Biochemist: The site on this gammaproteobacterial acyltransferase is made of loops, with greasy side chains among charges of both signs. How does a helical minibinder cover the former while satisfying the latter?

Target: MKHKLLLLYAWFVRTLMYFFPDIPFIMRIRGYLYNLGMPTPAKNLQVSATAIIKNLENCFFNDDVYLAPFVVVNAIDKITLEKQVMIGFSSVLVSGNHSAVNGSFRFGDSIKSPIVVGLGAWVGANCTLTAGSLLPTGSLLAANSVISKVQVREFAIYGGVPAKCIGSVKS

Starting binder: SEYARIAKRFEAIFGRLLPIQRALRERENAIRKSGGDPAEVAALERQIEAVQAIFDKLQPRYDEATAKDEEERRQ

Folding the sequences together gives this model.
């Protein structure tokens, strides 16, 4: 099954490249290797040694994307990172959920919805993006925030749990 | 639920309008980089503002639908 092969491939890339430091050239090599398993090409994809990217077949990364240390991308449904997106330290993107069955989530049905991080957006440190979220073009998700739905005001600052528009970004 | 369906309808509208706004911004940036006509840039900015005005009107209703959907699921 292609999915299981890509899970093994992502693990192989992470394991092999873990031994190499996070300098831009090496981060680009790591990004290139991850991108081979993704549906679309991404030039200058920079991925930290400690980042975890799962379900490469659902990762639609564009050019100049940066994934900081300890980022987790779990693309149960499509995750789109538009051009020049930065994902800050320790942030988590998970495009899936579980329903509860007989009072337990462990074996509940998988529910999924896509995530989009818009052109030039910056996800701050220690943020969570859950299934169905959209962070619009040029926007900042402030550190320690959770976004779980579509936000449409571009060039805005979003913050909180749940995140709300708290200001604007001047370009 | 009904609120979930309403939220999905808003998401569909956003999905059609966001690429349009992005395309307008890309065209504006291209004209600025080429040193192009300021009147053409101003016209594009007006179109972008019109799309944003629609978004500003729709966002609170979408937020309400998602909040009511979440509240209904807790009960």
């Amino acid at each position: 099954m292609k999915h299981k092969l890509l899970l093994l491939y992502a693990w192989f890339v992470r394991t092999l490249m873990y031994f190499f430091p996070d300098i831009p050239f090496i981060m680009r090599i790591r990004g290139y290797l991850y991108n081979l398993g993704m549906p679309t090409p991404a030039k200058n994809l920079q991925v930290s040694a400690t980042a975890i990217i799962k379900n490469l077949e659902n990762c639609f990364f564009n050019d100049d994307v940066y994934l900081a240390p300890f980022v987790v991308v779990n693309a149960i449904d499509k995750i789109t990172l538009e051009k020049q997106v930065m994902i800050g330290f320790s942030s988590v993107l998970v495009s899936g959920n579980h329903s509860a069955v007989n009072g337990s989530f462990r074996f509940g049905d998988s529910i999924k919805s896509p995530i989009v991080v818009g052109l030039g957006a910056w996800v701050g440190a220690n943020c969570t993006l859950t299934a169905g979220s959209l962070l619009p073009t040029g926007s900042l998700l402030a550190a320690n925030s959770v976004i779980s739905k579509v936000q449409v005001r571009e060039f805005a600052i979003y913050g909180g749990v749940p995140a709300k528009c708290i200001g604007s970004v001047k370009s | 639920s009904e609120y979930a369906r309403i939220a999905k309808r808003f998401e569909a509208i956003f999905g059609r309008l966001l690429p349009i706004q992005r395309a307008l911004r890309e065209r504006e940036n291209a004209i600025r980089k080429s040193g192009g006509d300021p009147a053409e840039v101003a016209a594009l900015e007006r179109q972008i503002e019109a799309v944003q005005a629609i978004f500003d009107k729709l966002q609170p209703r979408y937020d309400e639908a998602t909040a009511k959907d979440e509240e209904e699921r807790r009960q």

Structural biologist: We can follow that through edits to the binder, comparing each mutant with the incumbent, the best design so far. All structures, and all gains or losses in binding, are computed rather than measured.

Biochemist: Gln21Met with Glu28Arg: good idea or bad idea for binding?

Structural biologist: Good idea; predicted affinity rises, and this becomes the incumbent. In the first helix, Gln21 packs against the target's Glu154, which Met21 only grazes. Glu28 has no steady partner, while Arg28 brushes the target's Ser171. Such faint contacts don't explain the gain.

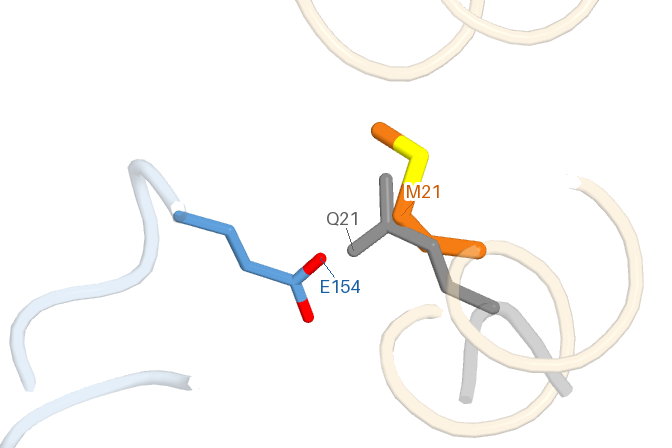
Gln21Met beside Glu154, with the old side chain gray, the new one orange and target residues blue. In every panel, a dashed line is a polar contact in that particular model; the text follows the consensus of the predictions, so the two can differ.

Biochemist: Would Asp56Asn with Asp63Glu loosen the binder's hold?

Structural biologist: Yes, severely, by prediction. These second-helix aspartates form salt bridges with the target's Arg153 and Lys149, respectively. One edit removes a charge and the other extends its reach, and the mutant has no reliable placement.

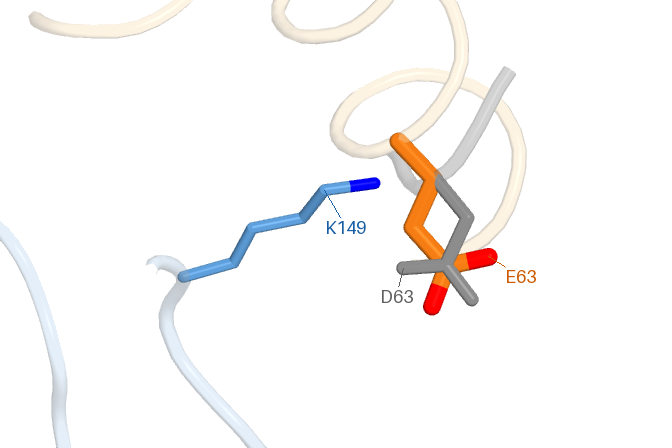
Asp63Glu with the target's Lys149.

Biochemist: How do Glu11Asp and Asp63Met together rate for affinity?

Structural biologist: Strongly negative in the model. Glu11, in the first helix, rests on the target's Val150. Aspartate shortens that side chain, while methionine cannot pair with the target's Lys149. Either could matter, and the docking is too uncertain to inspect.

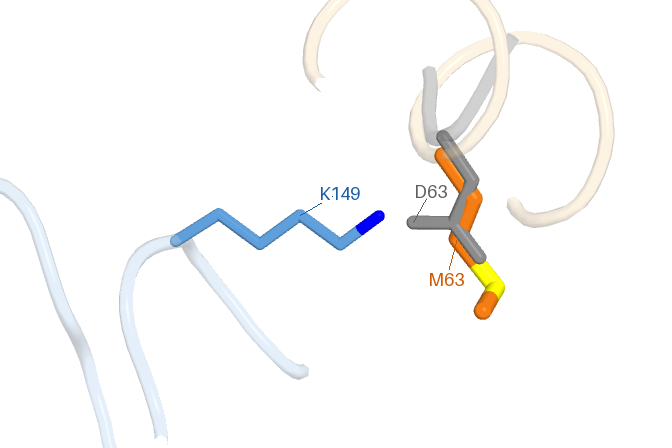
Asp63Met laid onto the earlier pose, with the target's Lys149.

Biochemist: Is Phe55Tyr with Asp63Asn a good idea?

Structural biologist: A bad one; computed binding plummets, leaving no trustworthy arrangement. Phe55, in the second helix, lies against the target's Val152. Tyrosine may bring a hydroxyl into greasy surroundings, and asparagine again removes the charge facing the target's Lys149.

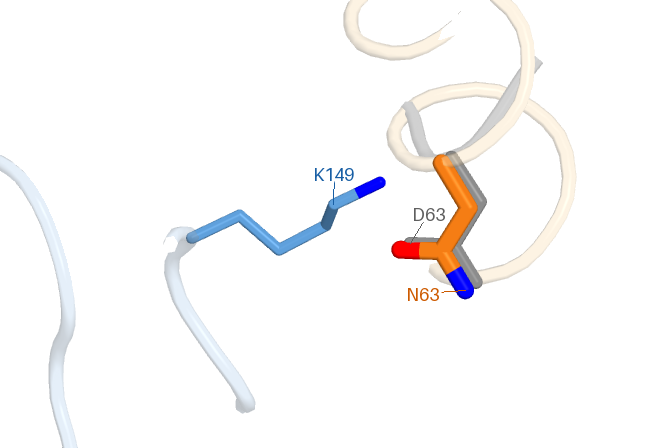
Asp63Asn with the target's Lys149.

Biochemist: Would Arg25Asp with Tyr62Ile compromise the grip?

Structural biologist: Yes, the predicted grip is far weaker, with no dependable pose. Arg25 pairs with the target's Glu154, leans on its Phe155 and hydrogen-bonds to its Ser171. Tyr62 covers the target's Lys149 and Val150 and bonds to that valine's backbone. Aspartate would presumably repel the glutamate, and isoleucine lacks the hydroxyl.

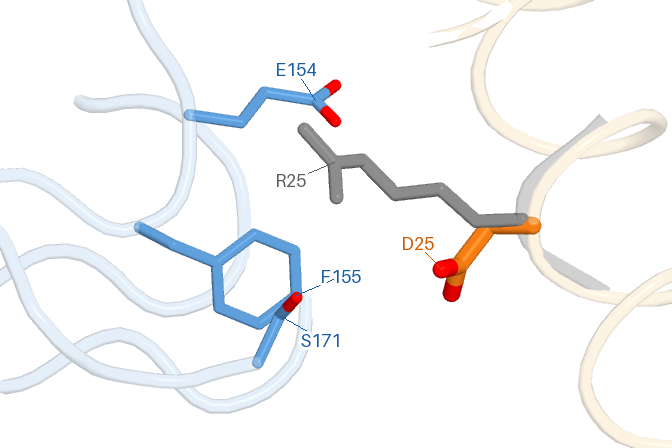
Arg25Asp laid onto the earlier pose, with the target's Glu154, Phe155 and Ser171.

Biochemist: Rate Arg28Gln: positive, negative or null?

Structural biologist: Null, by prediction, so Arg28 stays. Glutamine gives up the light touch on the target's Ser171, which apparently contributes little.

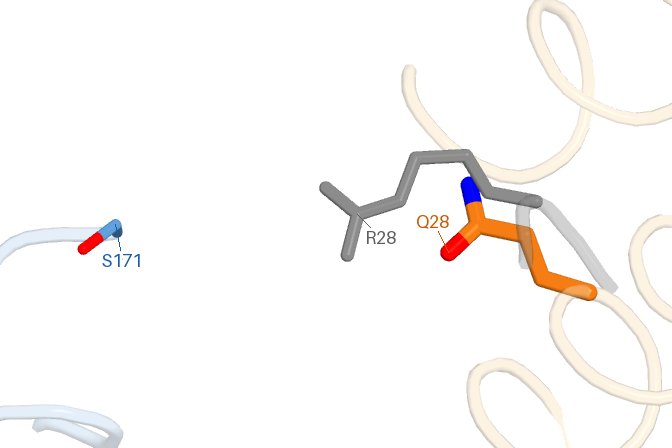
Arg28Gln with the target's Ser171.

Biochemist: Arg25Tyr with Asp56Pro: good or bad?

Structural biologist: Very bad for modelled binding. Neither replacement can keep its salt bridge, to the target's Glu154 or Arg153, and proline can distort a helix. No convincing complex emerges.

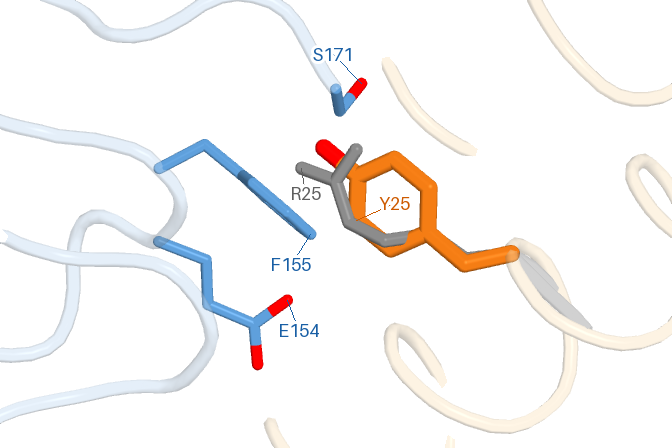
Arg25Tyr laid onto the earlier pose, with the target's Glu154, Phe155 and Ser171.

Biochemist: Would Phe14Met weaken the hold?

Structural biologist: Yes, the expected loss is large. Phe14, in the first helix, packs against the target's Val150 and Val152, and methionine reaches both too. The partners alone don't explain it; perhaps a broad, rigid ring fills the space better than a flexible chain.

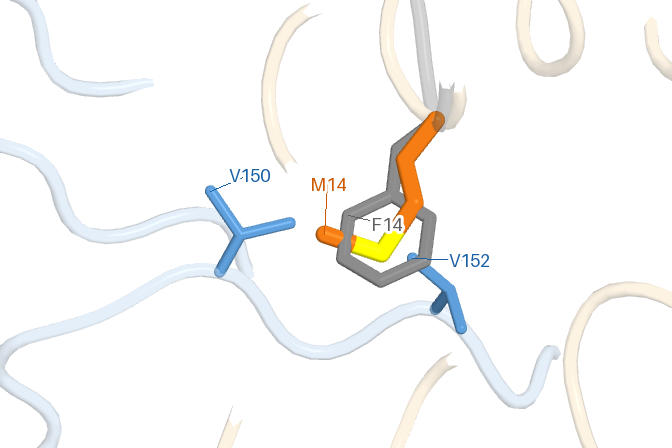
Phe14Met with the target's Val150 and Val152.

Biochemist: Your rating for Lys8Arg with Met21Leu?

Structural biologist: Negative for predicted affinity. Both first-helix positions lose glancing contacts, with the target's Ser113 and Glu154. The binder's Arg22 gains a bridge to that glutamate, and Arg28 a bond to the target's Ser171. But Phe14 leaves the target's Val150, and Tyr62 loses its backbone bond and its packing on the target's Lys149, which may outweigh those gains.

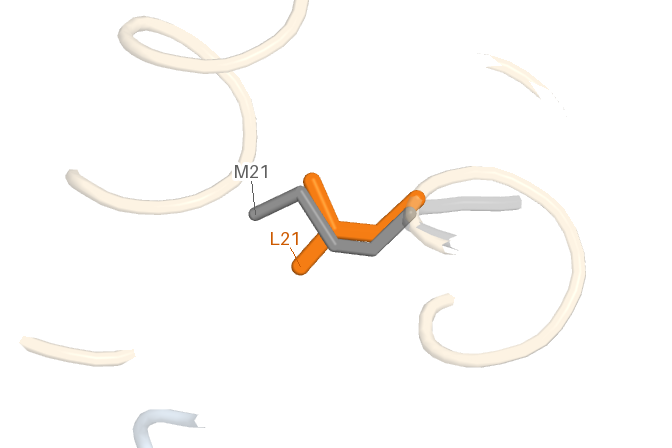
Met21Leu, with the old binder laid onto the new pose and no target residue close enough to draw.

Biochemist: Is Lys8Met with Gln59Arg good for binding?

Structural biologist: No, computed binding falls steeply and the placement becomes uncertain. Lys8 is peripheral, but Gln59, in the second helix, hydrogen-bonds to the target's backbone at Val150 and Val152. An amide can both donate and accept such bonds, whereas the longer arginine only donates. I suspect that edit, though it isn't isolated.

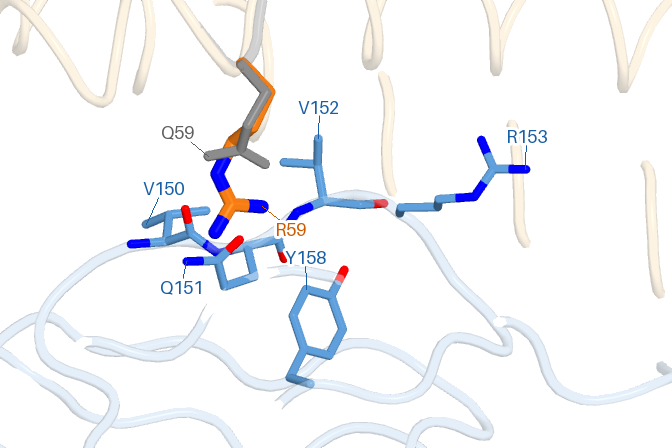
Gln59Arg laid onto the earlier pose, with the target's Val150, Gln151, Val152, Arg153 and Tyr158.

Biochemist: Would Glu11Met with Arg28Asn compromise the hold?

Structural biologist: Yes, the model has it weakening. Met11 rests on the target's Val150 just as glutamate does, and Asn28 drops the faint contact with its Ser171. These contacts offer no clear cause.

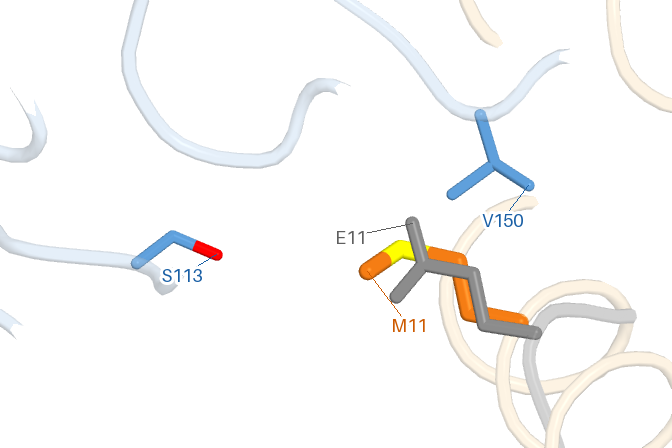
Glu11Met with the target's Ser113 and Val150.

Biochemist: Is Gly15Ala positive, negative or null?

Structural biologist: Null in the prediction, and the incumbent stands. Alanine generally suits helices better, but neither residue at this first-helix position steadily touches the target.

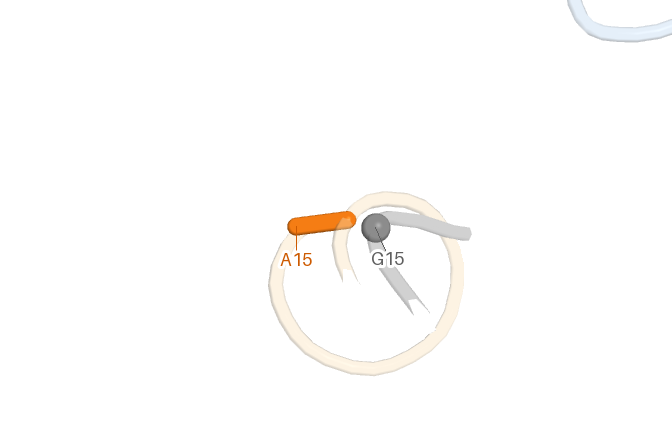
Gly15Ala, with no target residue close enough to draw.

Biochemist: Leu18Ser with Arg28Gln: good idea or bad?

Structural biologist: Bad; expected affinity drops. Leu18 lightly touches the target's Leu134, Val152 and Glu154, and the small, polar serine loses all three. Asp63 also stops packing on the target's Lys149. Since Arg28Gln alone is about neutral, losing the leucine is the likely cause.

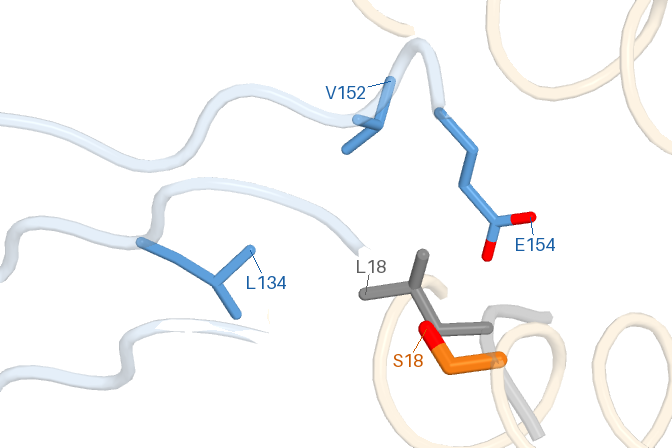
Leu18Ser with the target's Leu134, Val152 and Glu154.

Biochemist: Would Arg25Phe with Arg28Leu loosen things?

Structural biologist: Yes, drastically in the model, with no credible docking. Both positive charges go. Every replacement of Arg25 so far removes the partner for the target's Glu154, a plausible common cause, though each comes with a second edit.

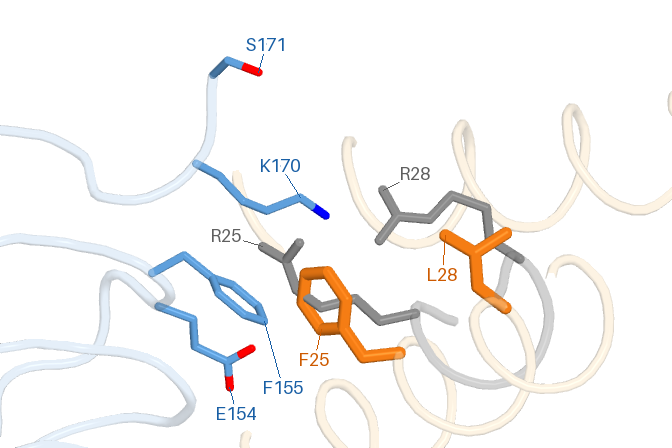
Arg25Phe and Arg28Leu with the target's Glu154, Phe155, Lys170 and Ser171.

Biochemist: How does Asp63Glu rate alone?

Structural biologist: Negative, by prediction. Glutamate trades the bridge and packing with the target's Lys149 for a hydrogen bond to its Gln151, so length seems to matter as well as charge. The loss is smaller than with Asp56Asn added, suggesting that Asp56 contributes too.

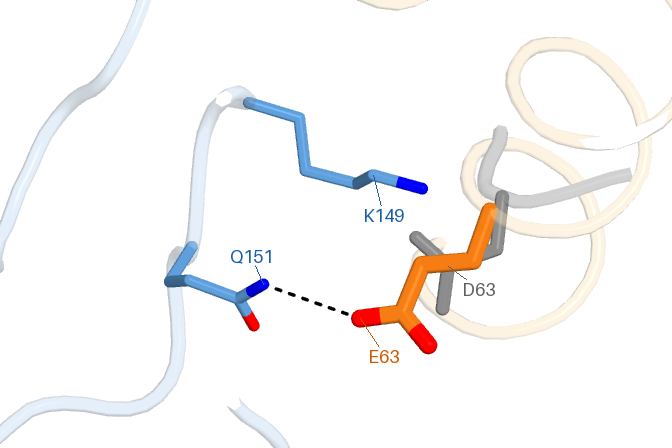
Asp63Glu with the target's Lys149 and Gln151.

Biochemist: Met21Tyr with Arg22Lys: good or bad?

Structural biologist: Very bad for computed binding, and the pose is unreliable. Arg22 bridges to the target's Glu82 and hydrogen-bonds to its Thr137. Lysine keeps the charge but might not reach both, while tyrosine may crowd the target's Glu154.

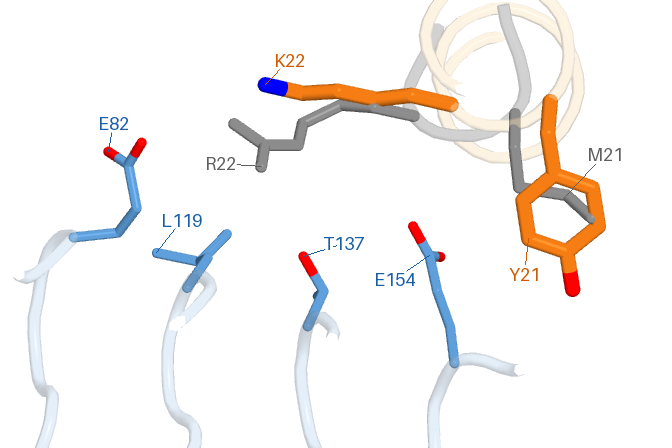
Arg22Lys and Met21Tyr with the target's Glu82, Leu119, Thr137 and Glu154.

Biochemist: Would Phe10Leu with Phe55Leu compromise the grip?

Structural biologist: No, the predicted grip tightens, making this the incumbent. Position 10 has no steady target contact either way, and Leu55 keeps the packing on the target's Val152. Met21 now packs against the target's Glu154, and the binder's Gln52 gains backbone bonds to that glutamate and valine. Smaller side chains may let the helices settle closer, but neither edit can be credited alone.

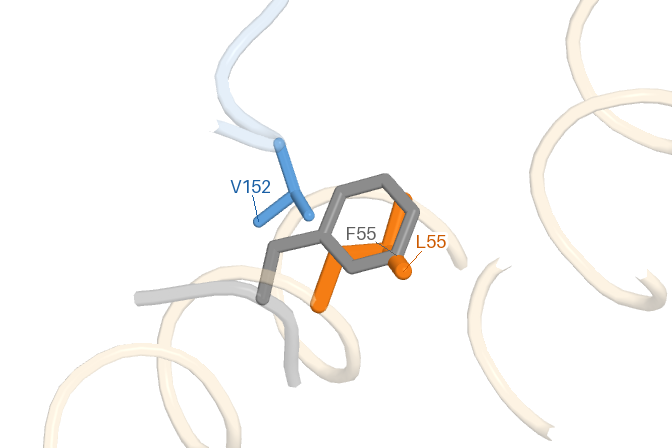
Phe55Leu with the target's Val152.

Biochemist: And your rating for Pro19Arg?

Structural biologist: Positive in the model, so it is kept. Neither residue steadily contacts the target, so there is no direct explanation. Removing proline may regularize the first helix beside Leu18 and Arg22.

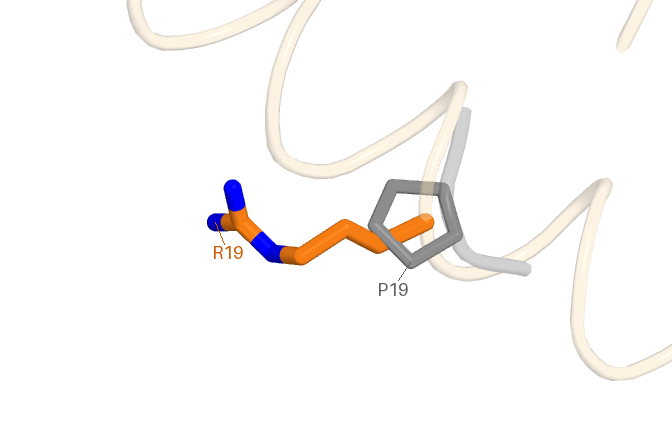
Pro19Arg, with no target residue close enough to draw.

Biochemist: Which design comes out best overall?

Structural biologist: That one, carrying Phe10Leu, Pro19Arg, Gln21Met, Glu28Arg and Phe55Leu. It is predicted to bind far better than the start, with a confidently modelled interface.

Final binder: SEYARIAKRLEAIFGRLLRIMRALRERRNAIRKSGGDPAEVAALERQIEAVQAILDKLQPRYDEATAKDEEERRQ

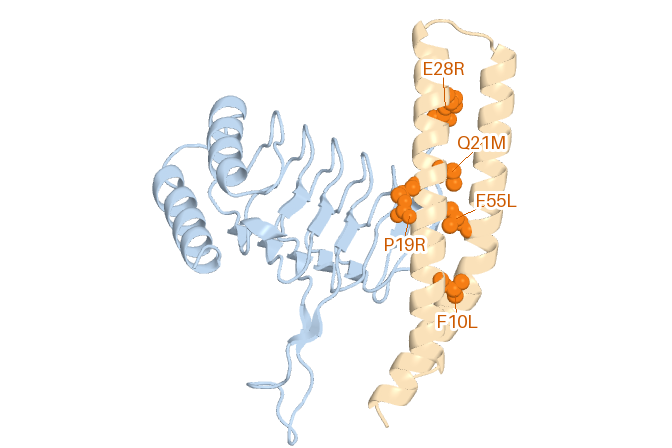
The final complex, with the target pale blue, the binder pale orange and side chains that differ from the start as orange spheres.

Biochemist: So what does this target want from a binder?

Structural biologist: The predictions favor nonpolar cover for its Val150, Val152 and Leu134, from an aromatic Phe14 and leucines at 18 and 55, with Glu11 and Met21 packing alongside. They favor Gln52, Gln59 and Tyr62 bonding to the loop's backbone. Around these, the binder's Arg22 and Arg25 meet the target's Glu82 and Glu154, while its Asp56 and Asp63 meet the target's Arg153 and Lys149.

The evidence is most direct against replacing the ring at 14 with methionine, lengthening Asp63 or keeping proline at 19. Paired edits also argue against making position 18 small and polar, removing the salt-bridging charges or replacing Gln59 or Tyr62.